# An antibody Fv against a DUF1918 domain-containing protein

An arginine on a helical stretch is the most distinctive residue of this site on the target, a DUF1918 domain-containing protein. Its long side chain ends in a flat, charged group that can donate hydrogen bonds and lie against aromatic rings. All structures and binding effects described here are computed, not measured.

Target sequence: MFQAGDEVRITSCEDDPRATGRTGRIVDEVPPGPLTGGRWTVNGISLFIGPALCHTHELRKTGRRRPR

Starting Fv: VH: EVQLVQSGAEVKKPGESLKISCKGSGYSFPNYSIGWVRQMPGKGLEWMGDIVPAHSFKYYSEKFKVQVTISADKSISTAYLQWSSLKASDTAMYYCARIERKMGFAMDYWGQGTLVTVSS VL: DIVMTQTPLSLSVTPGQPASISCRSSQSLLLSGGHSFLHWYLQKPGQSPQLLIYEASKRAEGVPDRFSGSGSGTDFTLKISRVEAEDVGVYYCMQSLQMPYTFGQGTKVEIK

The predicted pose of the binder on its target:
Amino acid sequence: MFQAGDEVRITSCEDDPRATGRTGRIVDEVPPGPLTGGRWTVNGISLFIGPALCHTHELRKTGRRRPR
Amino acid sequence: EVQLVQSGAEVKKPGESLKISCKGSGYSFPNYSIGWVRQMPGKGLEWMGDIVPAHSFKYYSEKFKVQVTISADKSISTAYLQWSSLKASDTAMYYCARIERKMGFAMDYWGQGTLVTVSS
Amino acid sequence: DIVMTQTPLSLSVTPGQPASISCRSSQSLLLSGGHSFLHWYLQKPGQSPQLLIYEASKRAEGVPDRFSGSGSGTDFTLKISRVEAEDVGVYYCMQSLQMPYTFGQGTKVEIK
Repeated sequence: MFQAGDEVRITSCEDDPRATGRTGRIVDEVPPGPLTGGRWTVNGISLFIGPALCHTHELRKTGRRRPR
Repeated sequence: EVQLVQSGAEVKKPGESLKISCKGSGYSFPNYSIGWVRQMPGKGLEWMGDIVPAHSFKYYSEKFKVQVTISADKSISTAYLQWSSLKASDTAMYYCARIERKMGFAMDYWGQGTLVTVSS
Repeated sequence: DIVMTQTPLSLSVTPGQPASISCRSSQSLLLSGGHSFLHWYLQKPGQSPQLLIYEASKRAEGVPDRFSGSGSGTDFTLKISRVEAEDVGVYYCMQSLQMPYTFGQGTKVEIK
């Protein structure tokens, strides 16, 4: 699905509406686990907002990588 | 009940270091950002920066970015604000506050404040 | 940075009378979905600030309904329908749309 360092576009964001339409970097899954259906921590979104906690359906891979 | 309890008042001389603390209780500490707010004597409120304790991500106002360090130890539910070398102009009241994402990132609970006095 | 401008900076009110405080932002604080990133705090004498209104118009828990917030975009108002002695202090608006989060200069409310 996603791995840390994947660049994603945030197509919607219930957790932080300020993040919608921006790109960011996958940090981790919260809670971790393949069966939980958890959310993804996305950081590096902009200089103006912090990390967002996004559902899988709120994210789309851009095809690029951001290792950090 | 949510509480943020700050360390006590400090009287320091220029050039000394200082680390003040903010201990959260009554909620899941790692899940809420803690912001630091300065109030100089007789002045308004200034956001200094905040920290996401779960990941230790830190965000600073440019004004304060090189002047202070924000940190947290989530194992003891405590956030910190520290100076490596205090100046007289650092004399102020310092508040910590919990940032609630579901309230549009409002600061819903505040510590009691830590008065820092820096004089020769 | 988003500049927050409050007016008036000082207000002297007879008990039981209404009070109104204005806050203007240098850019819109509204996002799609109806979220307004504007909040109001009261700092009573000798106390920490406390949240009164979040997202422009929503009262925080325990805040009396004589406090109301309104506005959208760049212009916001806090109203106190009947000022009581315990309402004395400095009122601040704050934006959280983007870092650095910024406060208005404060409006000091006194009883005359």

Binder residues carry H: for the heavy chain or L: for the light chain, and target residues have no prefix. Numbering is sequential along each chain, not by an antibody scheme. Each design is made from, and compared with, the best design so far.

## CDR-H1 and CDR-H2

H:N31, in CDR-H1, has no steady contact with the target. What does H:N31Y do to binding? It enhances predicted binding, and the replacement is carried forward. The tyrosine rests against V30, so its larger ring probably reaches a nonpolar surface that asparagine leaves uncovered.

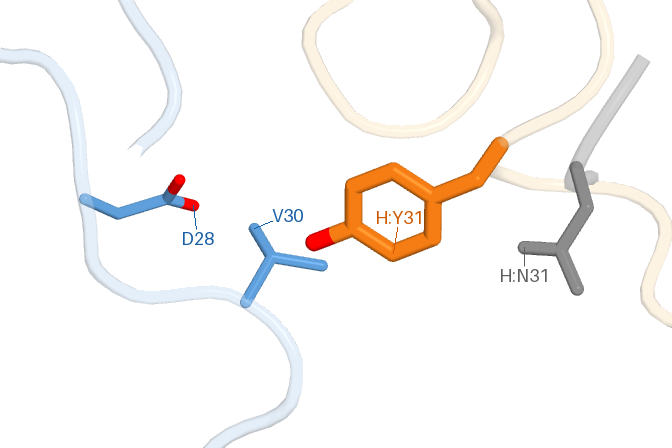
H:N31Y is shown with D28 and V30, with the old side chain gray, the new one orange and target residues blue. Here and below, any dashes link polar atoms that lie close in one sampled model; the text counts only contacts that most of the models share.

H:H55, in CDR-H2, hydrogen-bonds to D28 and lies against D28 and T41. Does H:H55S improve, impair or maintain binding? It is predicted to impair it greatly, so histidine stays. The Fv can no longer be placed reliably on the target. Serine is probably too short to reach the carboxylate or cover T41.

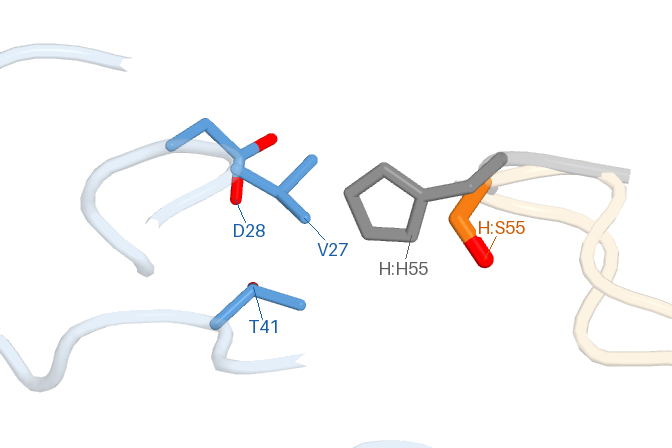
H:H55S is laid onto the earlier design's pose, beside V27, D28 and T41.

H:S28, in CDR-H1, makes no lasting target contact. Is H:S28F likely to strengthen binding? No, it is predicted to be about neutral, and serine stays. The ring only grazes the target's L35, apparently burying too little surface to matter.

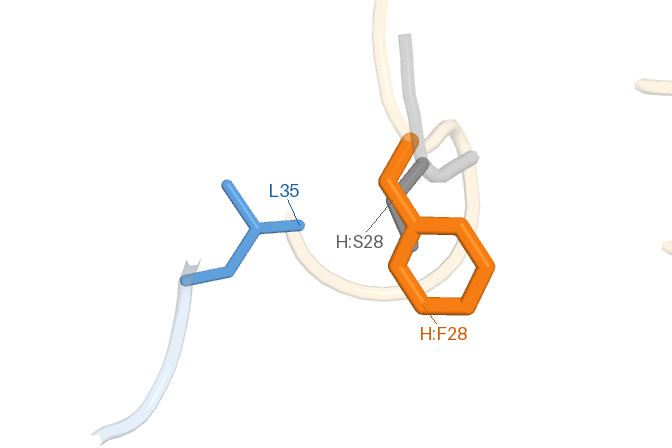
H:S28F is shown with the target's L35.

## CDR-L3 and the strand-facing side of CDR-H2

L:L97, in CDR-L3, brushes R18 and I49. Would L:L97K make a stronger or a weaker candidate? Weaker, by prediction, so leucine stays. Lysine makes the same faint contacts, which leaves the result unexplained, although a positive charge near R18 may be unfavorable.

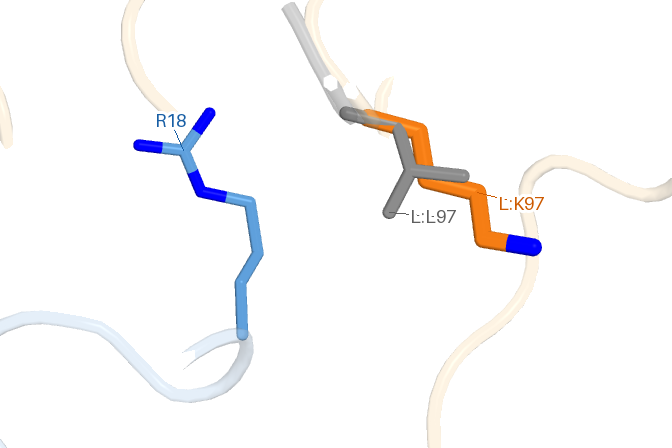
L:L97K is shown with R18.

H:F57, in CDR-H2, sits against V27, N43 and P51. Is it true that H:F57N changes binding very little? No, modelled binding deteriorates sharply, and the replacement is dropped. No dependable bound arrangement emerges. A small polar amide presumably cannot cover the largely nonpolar patch under the ring.

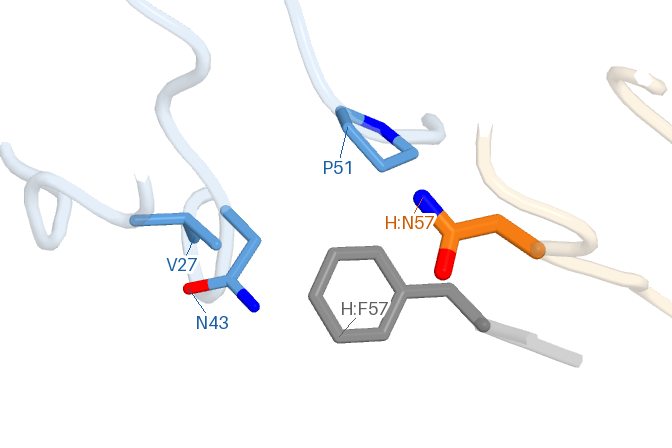
H:F57N is shown with V27, N43 and P51.

L:S96, in CDR-L3, hydrogen-bonds to R18 through its backbone. What does L:S96W do to binding? It severely impairs predicted binding, so serine stays. The position of the Fv becomes uncertain. Tryptophan has the same backbone atoms, but its bulk may crowd the loop or the arginine out of place.

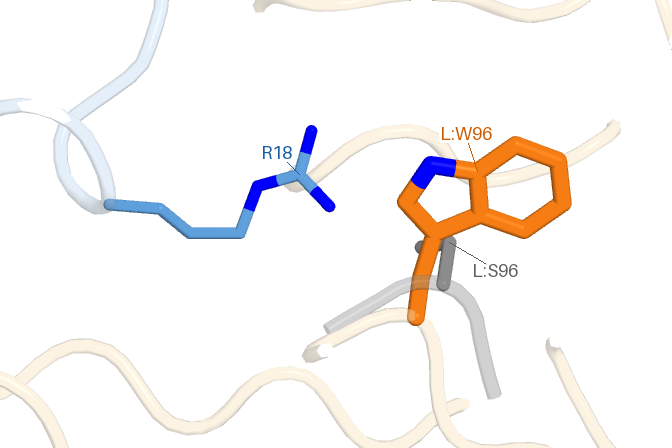
L:S96W is shown with R18.

H:F57Y adds a hydroxyl to the ring that meets V27, N43 and P51. Does it improve, impair or maintain binding? The prediction is a large impairment, and phenylalanine stays. Tyrosine keeps only the P51 contact, and H:H55 loses its hydrogen bond to D28. The hydroxyl probably lacks room and shifts the loop. Taken with the asparagine result, this suggests a need for both the size and the nonpolar tip of phenylalanine.

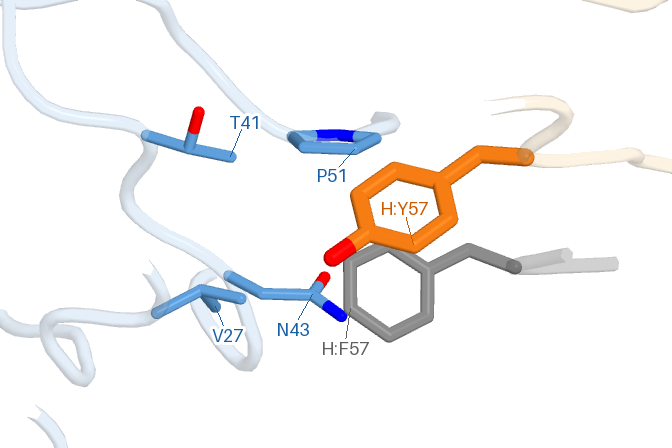
H:F57Y is shown with V27, T41, N43 and P51.

L:L97Y puts a ring where leucine lightly touches R18 and I49. Is this a stronger or a weaker candidate? It is computed to be weaker and is set aside. The contacts remain marginal and offer no explanation. Since lysine also falls short, leucine may help support the shape of the loop.

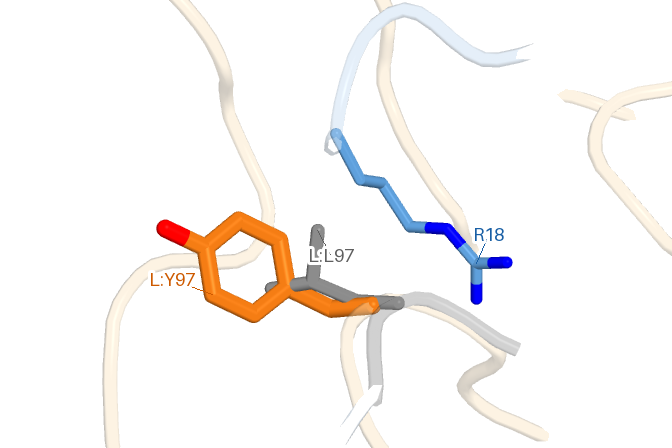
L:L97Y is shown with R18.

## The light chain around R18

L:F37, in CDR-L1, lies against R18. Is it true that L:F37L makes little difference? No, predicted binding falls steeply, so phenylalanine stays. Leucine still meets R18, and H:H55 gains a hydrogen bond to T41, but H:Y59 loses its bond to N43 and L:H35 leaves P17. A flat ring may suit arginine better than a branched chain does, helping to seat the whole Fv.

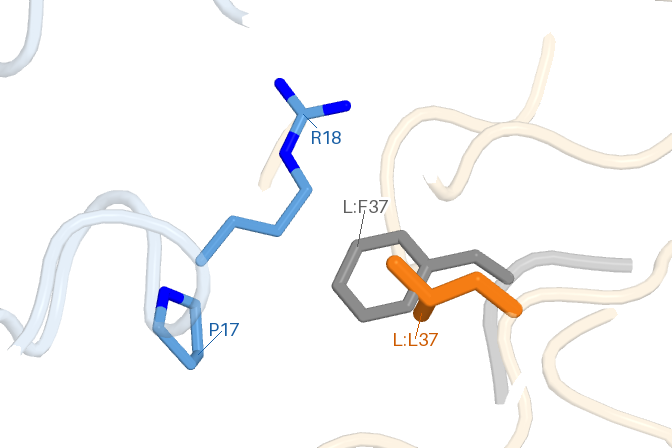
L:F37L is shown with P17 and R18.

L:Y101, in CDR-L3, hydrogen-bonds to R18. What does L:Y101F do to binding? It greatly impairs computed binding and is not kept. Phenylalanine hardly reaches R18, while L:L97 gains closer contact and a backbone hydrogen bond with that arginine. These gains apparently cannot make up for the missing hydroxyl.

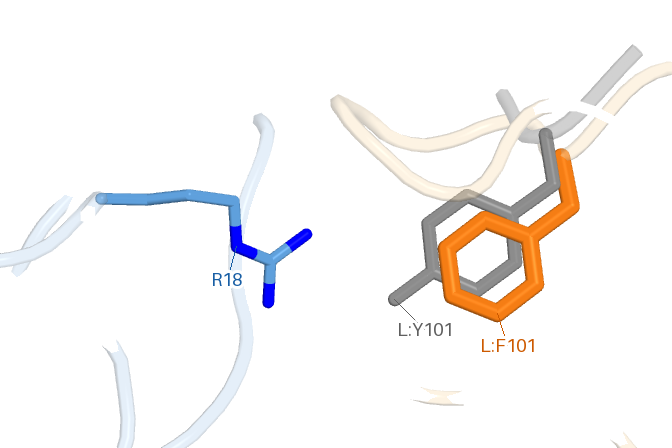
L:Y101F is shown with R18.

## CDR-H2 around P51

H:V52 rests on P51. Does H:V52F improve, impair or maintain binding? It is expected to improve it, and joins H:N31Y in the best design so far. The partner is still P51, so no new contact accounts for the gain. Aromatic rings often stack well against proline, and phenylalanine may cover it more fully than valine.

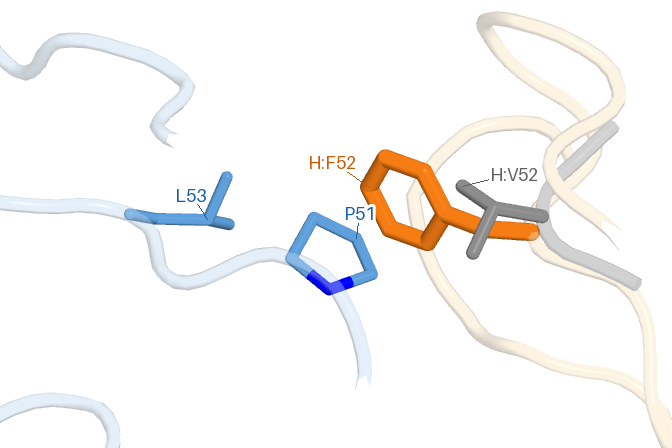
H:V52F is shown with P51 and the target's L53.

H:Y59 hydrogen-bonds to N43 and lies along G50 and P51. Is H:Y59L likely to strengthen binding? No, it is predicted to weaken it greatly, so tyrosine stays. Leucine merely skims I49 and G50, and contact with the target's L53 passes from H:R101 to H:F52. Losing the hydroxyl and losing the ring may both matter, as this design cannot separate them.

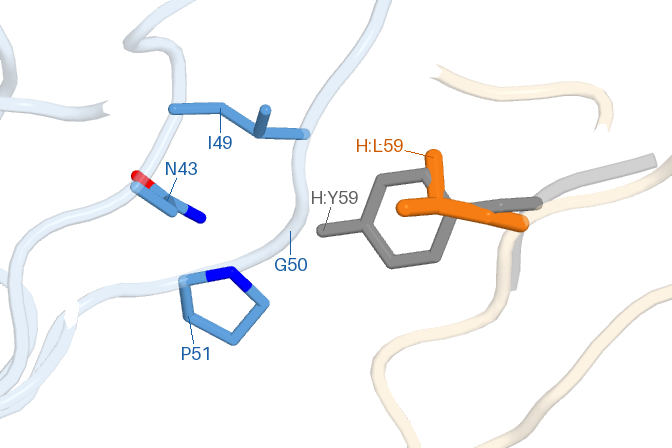
H:Y59L is shown with N43, I49, G50 and P51.

H:F52 now covers P51. Would H:F52Y give a stronger or a weaker candidate? Neither: the two are predicted to be roughly equivalent, and phenylalanine stays. Tyrosine also sits on P51, which suggests that the ring does the work and the hydroxyl is tolerated.

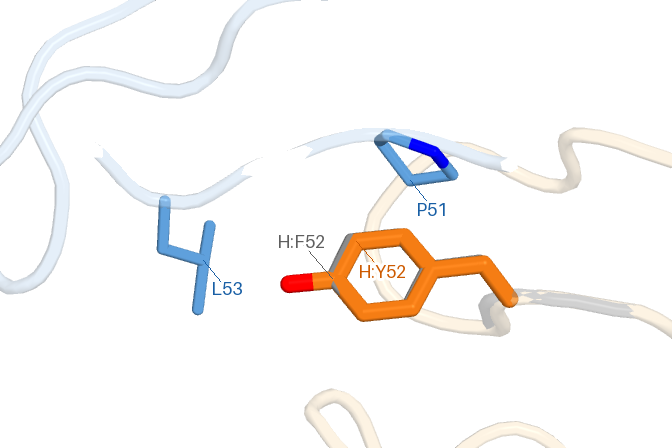
H:F52Y is shown with P51 and the target's L53.

## CDR-H3 and CDR-L3

H:G104, in CDR-H3, has no consistent target contact. Is it true that H:G104L changes binding very little? No, modelled binding improves, and the replacement is carried forward. Leucine settles against P17, although H:R101 loses some close packing with D15. Burying the nonpolar proline surface probably outweighs that loss.

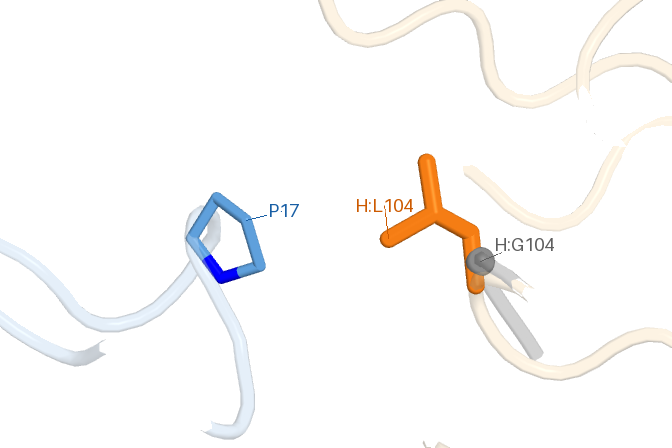
H:G104L is shown with P17.

L:S96 still holds R18 by a backbone hydrogen bond. What does L:S96T do to binding? It leaves predicted binding about unchanged, and serine stays. The bond persists, so there seems to be room for an extra methyl group, though not for tryptophan's rings.

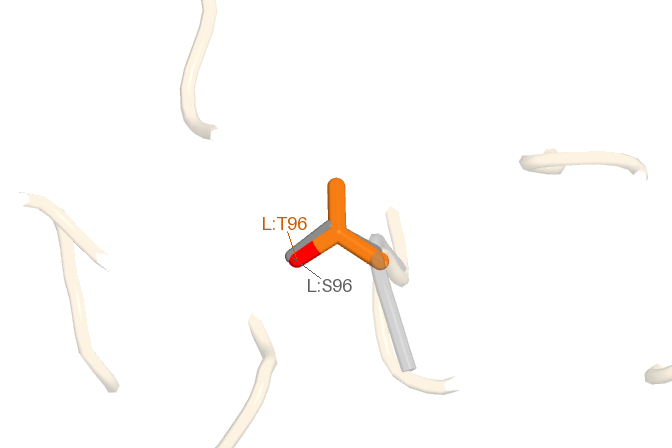
L:S96T is shown without any target residue.

## The whole interface

The best design overall combines H:N31Y, H:V52F and H:G104L. It is predicted to bind far better than the starting Fv, and its interface is modelled with confidence.

Final Fv: VH: EVQLVQSGAEVKKPGESLKISCKGSGYSFPYYSIGWVRQMPGKGLEWMGDIFPAHSFKYYSEKFKVQVTISADKSISTAYLQWSSLKASDTAMYYCARIERKMLFAMDYWGQGTLVTVSS VL: DIVMTQTPLSLSVTPGQPASISCRSSQSLLLSGGHSFLHWYLQKPGQSPQLLIYEASKRAEGVPDRFSGSGSGTDFTLKISRVEAEDVGVYYCMQSLQMPYTFGQGTKVEIK

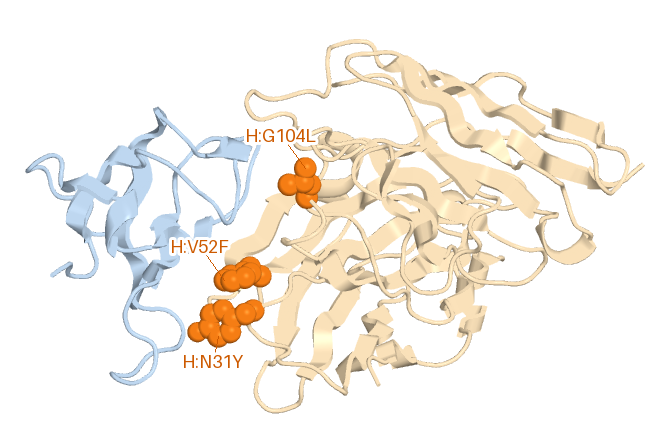
The final complex is shown with the target pale blue, the binder pale orange and the side chains that differ from the start as orange spheres.

Around R18, the predictions favor an aromatic ring at L:F37, the hydroxyl of L:Y101 and a small side chain, serine or threonine, at L:S96. Along the target's strands and neighboring loop, they favor H:H55 bonding to D28, H:F57 covering V27, N43 and P51, and H:Y59 bonding to N43.

They also favor larger side chains over the target's nonpolar patches: H:Y31 on V30 and P31, H:F52 or a tyrosine on P51, and H:L104 on P17. The final model also has a salt bridge from H:R101 to D15 and a backbone hydrogen bond between L:M99 and F48, but no design tests those positions.

The predictions argue against swapping the contacting rings for smaller side chains, adding a hydroxyl at H:F57 or removing the one at L:Y101. They also disfavor great bulk at L:S96, and lysine or tyrosine in place of L:L97.